Biochemist: The target is a polymerase nucleotidyl transferase domain-containing protein from Bacillota: MSRKEYIDTLTLTKDDLYKARRAQAEIRQNGFKQPDESKLVEGLTTFTTVLSLMFKLPTPVTLAAGVISAVGSMIPSDIDTFISVSLNGEDFLDEVYNFLYDNLDYDLVEVKLPFLEFVDEGFRIVQGRGVVTKVHAGNGWILV

The starting antibody Fv is: VH: QVQLQESGPGLVKPSETLSLTCTVSGFSLKKYRVHWVRQAPGKGLEWLGVIRYKGKTSYNTPFTSRLTISVDTSKNQFSLKLSSVTAADTAVYYCARAYLSSLDHWGQGTLVTVSS VL: EIVLTQSPDFQSVTPKEKVTITCRASQSVSESLHWYQQKPDQSPKLLIKHADFLHSGIPSRFSGSGSGTDFTLTINSLEAEDAATYYCQQSYKQPATFGQGTKLEIK

This is the structural model for those sequences.
């Protein structure tokens, strides 16, 4: 039940952001809110390319197992808290996605993301608002 | 429930300004974008532009000199104005909500005919 | 601007058959490619988002695949209600662009 909070800096495409926010929504819905390991494995399968980078566990099976194990050790007030912080992180990932979409000359973003790590289970989630630090356009990187 | 509804005059004279309103409800204007798309009779879909919550717009290249898209957040209304219209601007005009860039809810569309 | 070319333009199909529609982009759009269905006198309806994600409420006989420049919409067992025009749309770069459309009719 050990937890860490820290900032990690990632470089992401628009597609990475979409997959990351969808995968975190699966963790929230089929992990924290209505725990179902097999549904969570199924829901994570289409997002496999971002799991290691975003959530620290590389496969739908290992990530789902970690999430369900973490939920099994939680009291109800913890579960409500983690649903809330998961939503906050999803909202920020959506904002960064829309930022890239609104500025289509940009193909990559460097972003500082606040993570909440479940240390014993070996996975993490984005817990809230981060900061976009630079963007890549066809001509190179631009500080934000 | 998410709703978008276009309204405006069905007939506009050549060289005048086409003016449309999209009234929306059931979603956060901060979280979602509204796009305008048109479809000439018997033709495909043509993207016109997008507007953000704070009013920043992007327009399709052929329309940059003639098109203005705006928002009034107190009324949940988006406006489209297209100046100097010709018969080529006759189309059904749609507003649509974008969620993570896909257009997941569309208005019913309104036909605008440009004719003398 | 990114041109999307659909194939075929038109197809007459038998119910319960598998239908495949393709969309080719003039340059990579990564996975930012969406599919819409439009029936006569109706607004377009989102079917598939981000290449292969089925939109909520869309029947599972619809699926999408692809990345980069080549994308496919599949209807696994066609039903009569699937007679419509289908459009792909990219959101990778502005201006957003649509394919020219593929009209499906039922034999």
């Amino acid at each position: 039940m050990s937890r860490k909070e820290y900032i990690d800096t990632l470089t992401l495409t628009k597609d990475d952001l979409y997959k990351a926010r969808r995968a975190q929504a699966e963790i929230r819905q089929n992990g924290f809110k209505q725990p179902d390991e097999s549904k969570l494995v199924e829901g994570l399968t289409t997002f496999t390319t971002v799991l290691s980078l975003m959530f620290k566990l590389p496969t739908p099976v290992t990530l789902a197992a970690g999430v369900i194990s973490a939920v099994g050790s939680m009291i109800p007030s913890d579960i409500d808290t983690f649903i809330s912080v998961s939503l906050n992180g999803e909202d920020f990932l959506d904002e960064v996605y829309n930022f890239l979409y609104d500025n289509l000359d940009y193909d990559l973003v460097e972003v500082k993301l606040p993570f909440l790590e479940f240390v014993d289970e070996g996975f993490r989630i984005v817990q809230g608002r981060g900061v976009v630090t630079k963007v890549h356009a066809g001509n190179g990187w631009i500080l934000v | 429930q998410v709703q978008l509804q276009e309204s405006g005059p069905g007939l506009v004279k050549p060289s005048e300004t086409l003016s449309l309103t999209c009234t929306v409800s059931g979603f956060s204007l901060k979280k979602y974008r509204v796009h305008w798309v048109r479809q000439a009779p018997g033709k495909g879909l043509e993207w016109l532009g997008v507007i953000r919550y704070k009013g920043k717009t992007s327009y399709n290249t052929p329309f940059t000199s003639r098109l203005t898209i705006s928002v009034d957040t107190s009324k949940n209304q988006f406006s489209l104005k297209l100046s100097s219209v010709t018969a080529a601007d006759t189309a059904v005009y749609y507003c649509a909500r974008a969620y993570l860039s896909s257009l997941d809810h569309w208005g019913q569309g309104t036909l605008v005919t440009v004719s003398s | 601007e990114i041109v999307l070319t659909q194939s075929p333009d038109f197809q007459s199909v038998t119910p319960k058959e598998k239908v495949t529609i393709t969309c080719r982009a003039s340059q990579s759009v990564s996975e930012s490619l969406h599919w819409y269905q439009q029936k006569p006198d109706q607004s377009p309806k989102l079917l598939i988002k981000h290449a292969d994600f089925l939109h909520s409420g869309i029947p599972s006989r619809f699926s999408g695949s692809g990345s980069g420049t080549d994308f496919t919409l599949t209807i696994n067992s066609l039903e009569a209600e699937d007679a419509a025009t289908y459009y792909c749309q990219q959101s990778y770069k502005q201006p957003a662009t649509f394919g020219q459309g593929t009209k499906l009719e039922i034999k």

How does it sit?

Structural biologist: Every structure and outcome here is a model's prediction, plausible but untested by experiment. Numbering is sequential along each chain; binder residues carry VH or VL, and the rest are the target's.

The site is mostly helical. VH L100 and VH S101 lie against Y97, while VH K31, VH R33 and VH R52 pair with acidic D91 or D102. VL H50 and VL F53 rest on Y18.

Biochemist: VL E31 pairs with K19 and bonds through its backbone to like-charged D15; VL S91 contacts K14 and Y101. What does VL E31->R + VL S91->E do?

Structural biologist: It is predicted to bind far worse, with no reliable placement. Arginine may repel K19, or glutamate may crowd Y101, but their effects cannot be separated. The start remains the parent, our best so far.

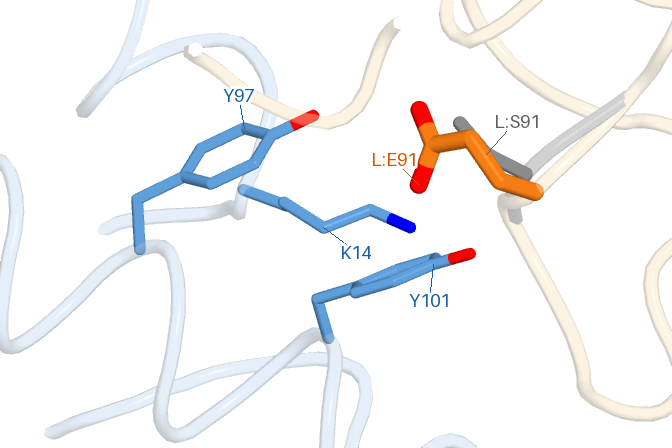
VL S91->E overlaid on the parent's pose near K14, Y97 and Y101, with the old side chain gray, the new orange and target residues blue. Throughout, dashed lines are the polar contacts of just the one model drawn; some don't hold up in repeat predictions, and the text doesn't count them.

Biochemist: And VL Y92->V, where the backbone hydrogen-bonds to K14?

Structural biologist: This variant is predicted to bind better and becomes the parent. Valine only grazes K14, while VH Y99 gains packing against D94. The local contacts do not explain the gain.

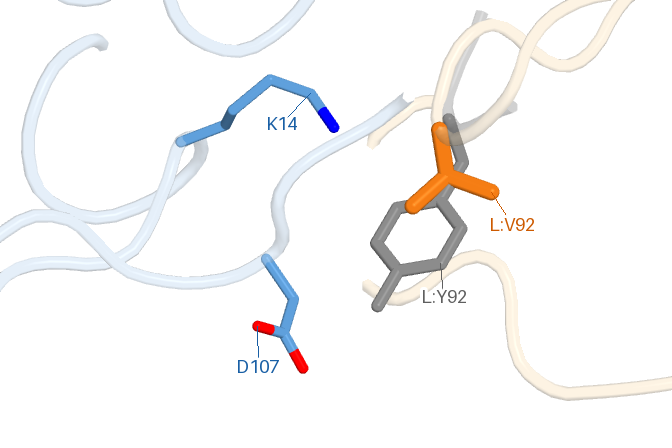
VL Y92->V with target K14 and D107.

Biochemist: VH R52 lies against D102, making a salt bridge and a hydrogen bond to its backbone. What about VH R52->Y?

Structural biologist: Predicted binding is worse. Tyrosine still touches D102 but makes neither polar link, which probably accounts for the drop.

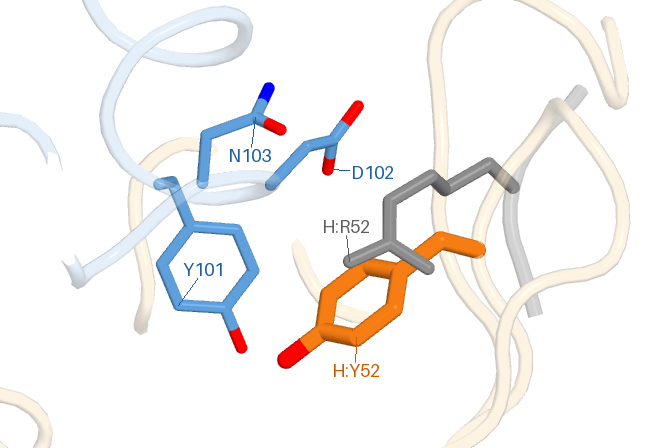
VH R52->Y with target Y101, D102 and N103.

Biochemist: VH R52->K + VH S101->K changes that same D102 partner, plus a serine that hydrogen-bonds to Y97 and nestles against Y97 and Y101. The result?

Structural biologist: The pair is predicted to bind far worse, and its position is uncertain. Lysine may be too long for the serine's space, though either edit could be responsible.

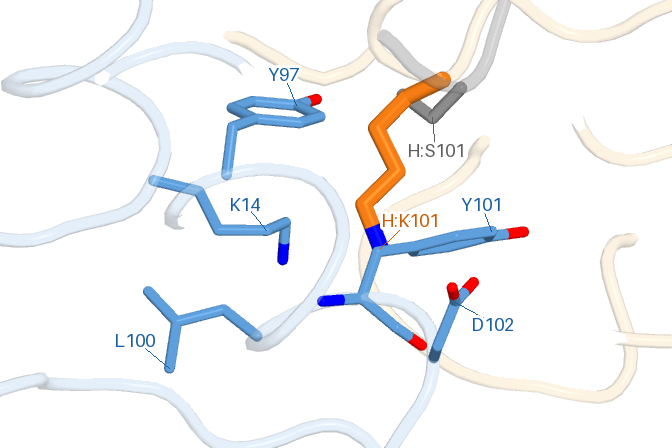
VH S101->K overlaid on the parent's pose, with target K14, Y97, L100, Y101 and D102.

Biochemist: How does VH R52->N fare, again replacing the arginine paired with D102?

Structural biologist: It is predicted to bind better and is carried forward. Asparagine touches and hydrogen-bonds to D102. VH R33 gains packing against N98 and Y101, and VH H35 bonds to Y101. A compact polar residue may let these neighbors settle closer.

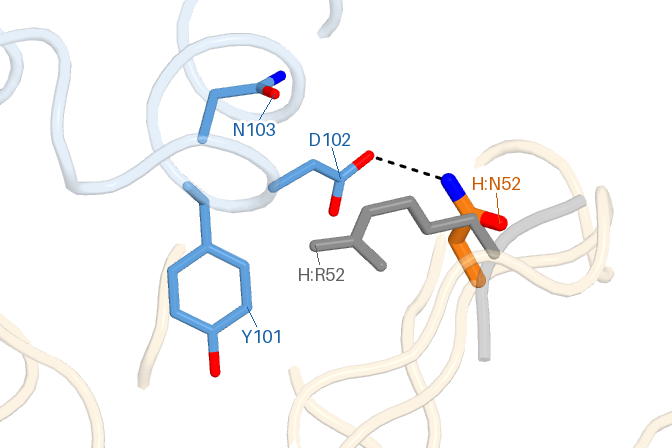
VH R52->N with target Y101, D102 and N103.

Biochemist: In this parent, VL Q94 leans on L104. What follows from VL Q94->R?

Structural biologist: Predicted binding is better, so this is the new parent. Arginine keeps the L104 contact and hydrogen-bonds to the Y101 backbone, though VL S32 loses a bond to K14. Its length probably lets it pack and donate a hydrogen bond together.

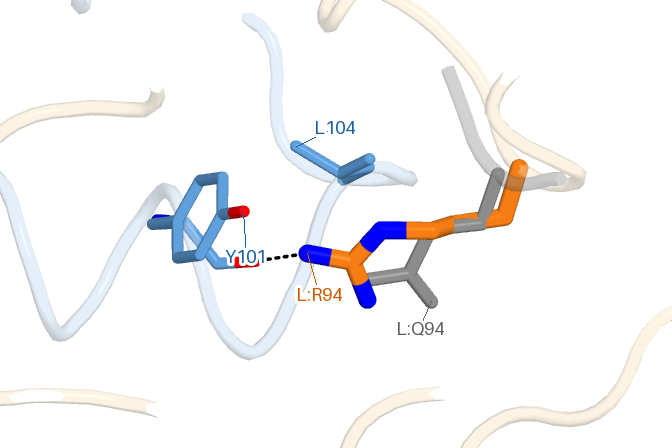
VL Q94->R with target Y101 and L104.

Biochemist: What about VH S101->G, at the serine contacting Y97 and Y101?

Structural biologist: That is predicted to bind far worse. Glycine hardly reaches either tyrosine, and VL F53 loses its packing against Y18 and T46. The serine's hydroxyl and snug fit likely steady the wider interface.

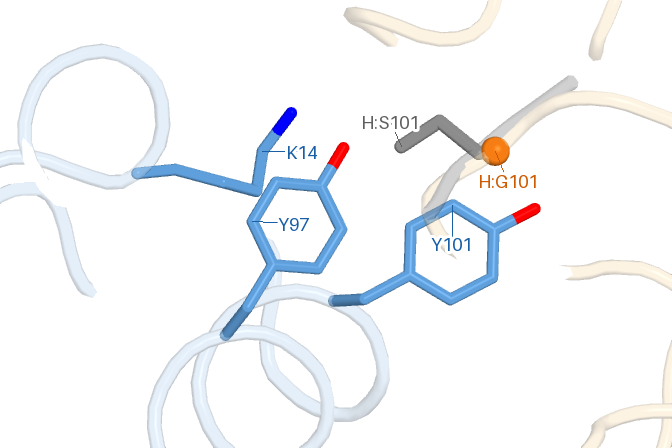
VH S101->G with target K14, Y97 and Y101.

Biochemist: And VH N52->Y, where asparagine hydrogen-bonds to D102?

Structural biologist: The variant is predicted to bind far worse. Tyrosine finds no lasting contact, and packing is lost at Y101 and R21. The ring seems too bulky here, consistent with its effect in place of arginine.

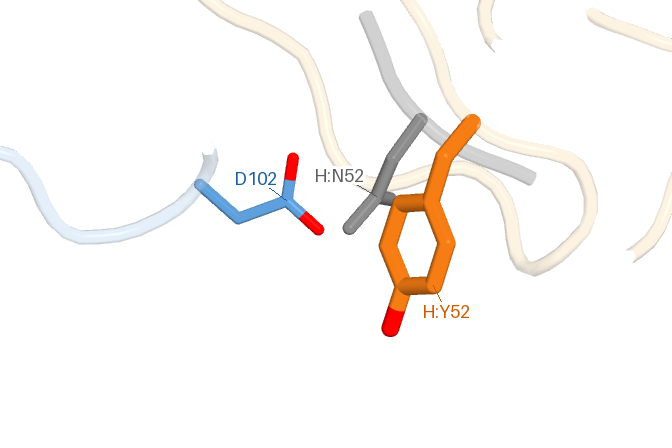
VH N52->Y with target D102.

Biochemist: VL F53 rests against Y18, T46 and F47, while VL V92 just brushes L104. What does VL F53->D + VL V92->Y give?

Structural biologist: It is predicted to bind better, and both edits enter the parent. Aspartate contacts Y18 and F47, hydrogen-bonds to Y18 and forms a salt bridge with R22. The restored tyrosine only skims L104. The new polar links are a plausible cause, but no variant isolates the aspartate.

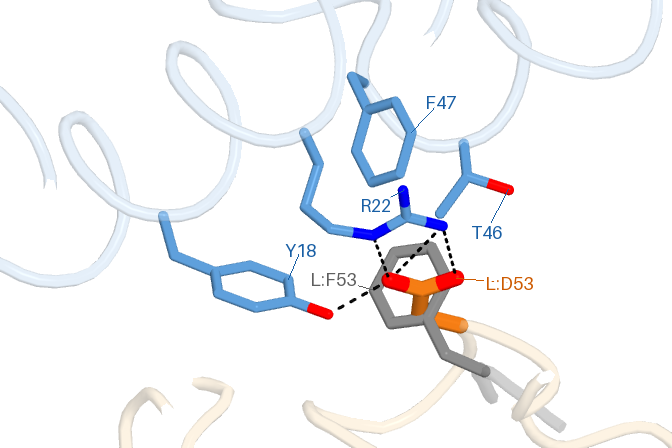
VL F53->D with target Y18, R22, T46 and F47.

Biochemist: VL D52 only grazes T46. What happens with VL D52->H?

Structural biologist: Predicted binding is about the same, so the parent stays. Histidine makes equally little contact with T46.

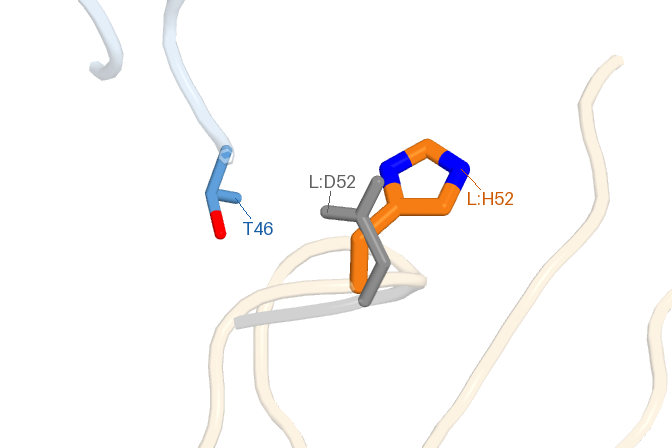
VL D52->H with target T46.

Biochemist: And VL D52->E, lengthening the acid beside T46?

Structural biologist: The prediction is essentially unchanged. Even with extra reach, glutamate scarcely meets T46 and apparently finds no new partner.

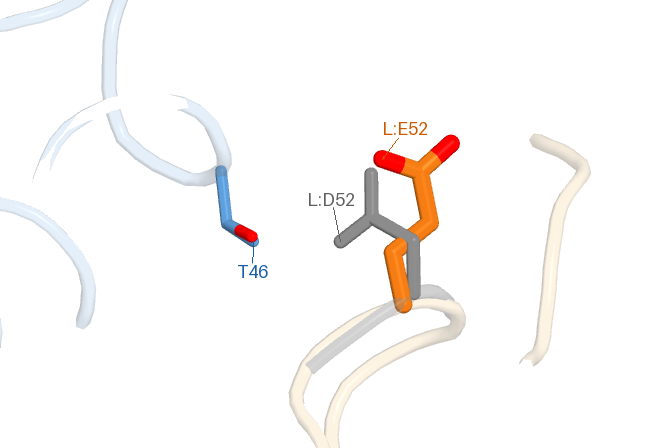
VL D52->E with target T46.

Biochemist: VL H50 sits against Y18 and Y97. How about VL H50->Y?

Structural biologist: It is predicted to bind worse. Tyrosine keeps both contacts and adds a hydrogen bond to Y97, but VH Y99 loses packing against D94. The larger ring may shift the neighboring VH loop.

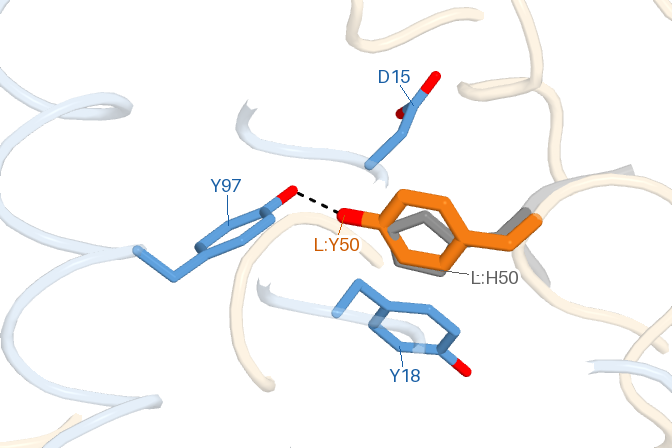
VL H50->Y with target D15, Y18 and Y97.

Biochemist: What does VH S101->E do to the serine's fit against Y97 and Y101?

Structural biologist: Predicted binding is worse. Glutamate preserves those contacts and adds a salt bridge to K14, yet VH Y99 loses its hydrogen bond and packing with D94. Accommodating the longer side chain probably costs more than the bridge returns.

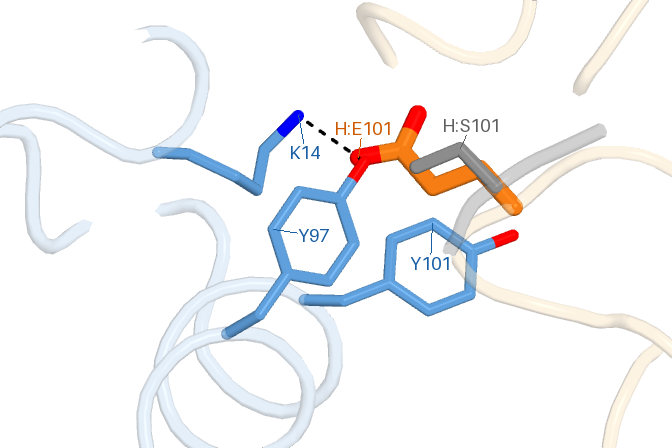
VH S101->E with target K14, Y97 and Y101.

Biochemist: VL D53 engages Y18, R22 and F47. What about VL D53->E?

Structural biologist: This is predicted to bind worse. The hydrogen bond and salt bridge survive, but packing against Y18 and F47 goes, as does that of VH S101 against Y97. The extra methylene seems to loosen the fit.

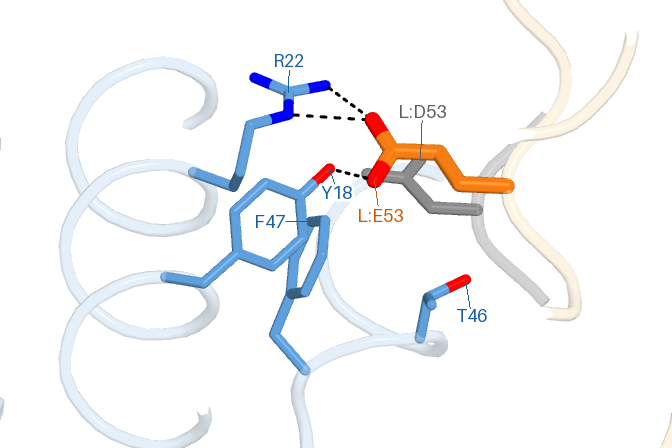
VL D53->E with target Y18, R22, T46 and F47.

Biochemist: And VL D52->P, at the aspartate that skims T46?

Structural biologist: It is predicted to bind about as well as the parent, which stays. Proline also just brushes T46, suggesting this side chain contributes little.

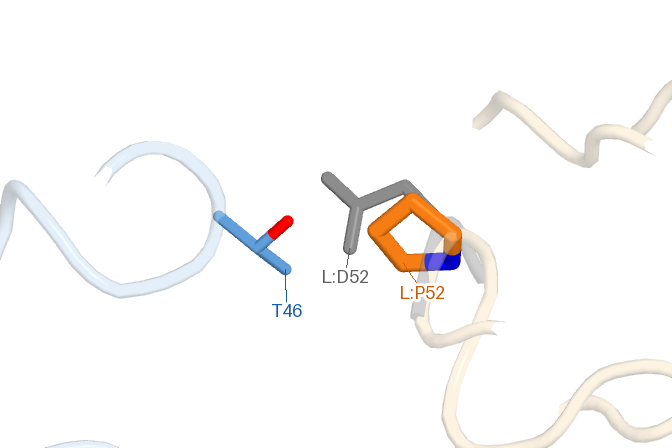
VL D52->P with target T46.

Biochemist: How does VL H50->F fare, where histidine meets Y18 and Y97?

Structural biologist: It is predicted to bind worse. Phenylalanine touches both tyrosines, but VH R33, VH N52 and VH Y99 lose packing against Y101, D102 and D94, respectively. As with tyrosine, a bigger ring may disturb how VH sits.

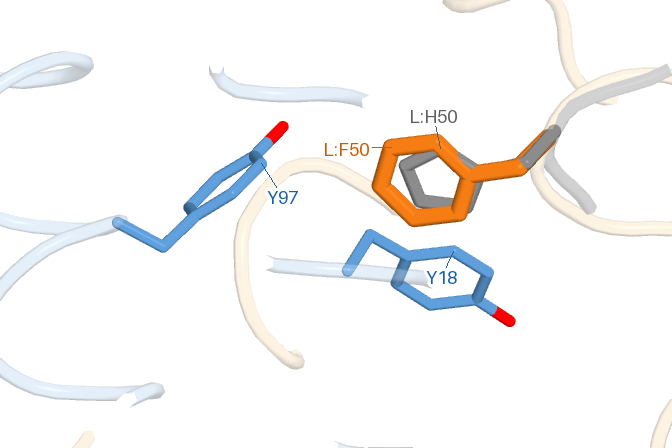
VL H50->F with target Y18 and Y97.

Biochemist: Which design ranks highest overall?

Structural biologist: The one carrying VH R52->N + VL F53->D + VL Q94->R, with VL Y92 as it began. It is predicted to bind far better than the start, with a confidently modelled interface: VH: QVQLQESGPGLVKPSETLSLTCTVSGFSLKKYRVHWVRQAPGKGLEWLGVINYKGKTSYNTPFTSRLTISVDTSKNQFSLKLSSVTAADTAVYYCARAYLSSLDHWGQGTLVTVSS VL: EIVLTQSPDFQSVTPKEKVTITCRASQSVSESLHWYQQKPDQSPKLLIKHADDLHSGIPSRFSGSGSGTDFTLTINSLEAEDAATYYCQQSYKRPATFGQGTKLEIK

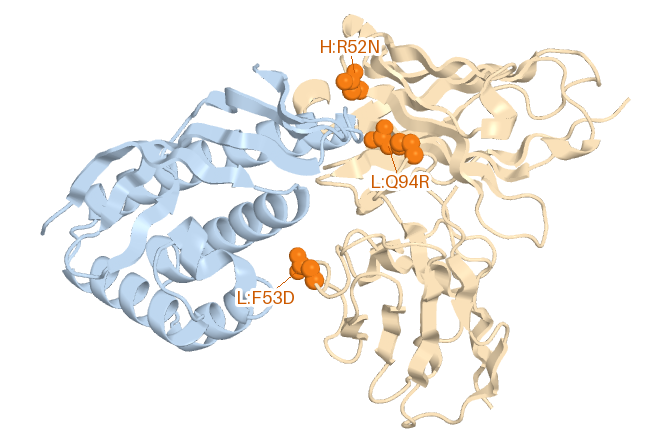
The final complex, with the target pale blue, the binder pale orange and side chains that differ from the start as orange spheres.

Biochemist: So what does this target want from a binder?

Structural biologist: The predictions favor a close fit around Y18, Y97 and Y101, supplied by hydrophobic VH L100, the small hydroxyl side chain of VH S101 and the compact ring of VL H50. Around that center, they favor short, polar VH N52 at D102, long VL R94 reaching the Y101 backbone, and short, acidic VL D53 beside R22. VH K31, VH R33 and VL E31 add modelled salt bridges, though none is varied alone.

VL position 52 tolerates every replacement tried. The predictions disfavor tyrosine at VH 52, larger rings at VL 50, a longer acid at VL 53, and glycine or glutamate at VH 101. An added hydrogen bond or salt bridge need not improve predicted binding when the surrounding packing suffers.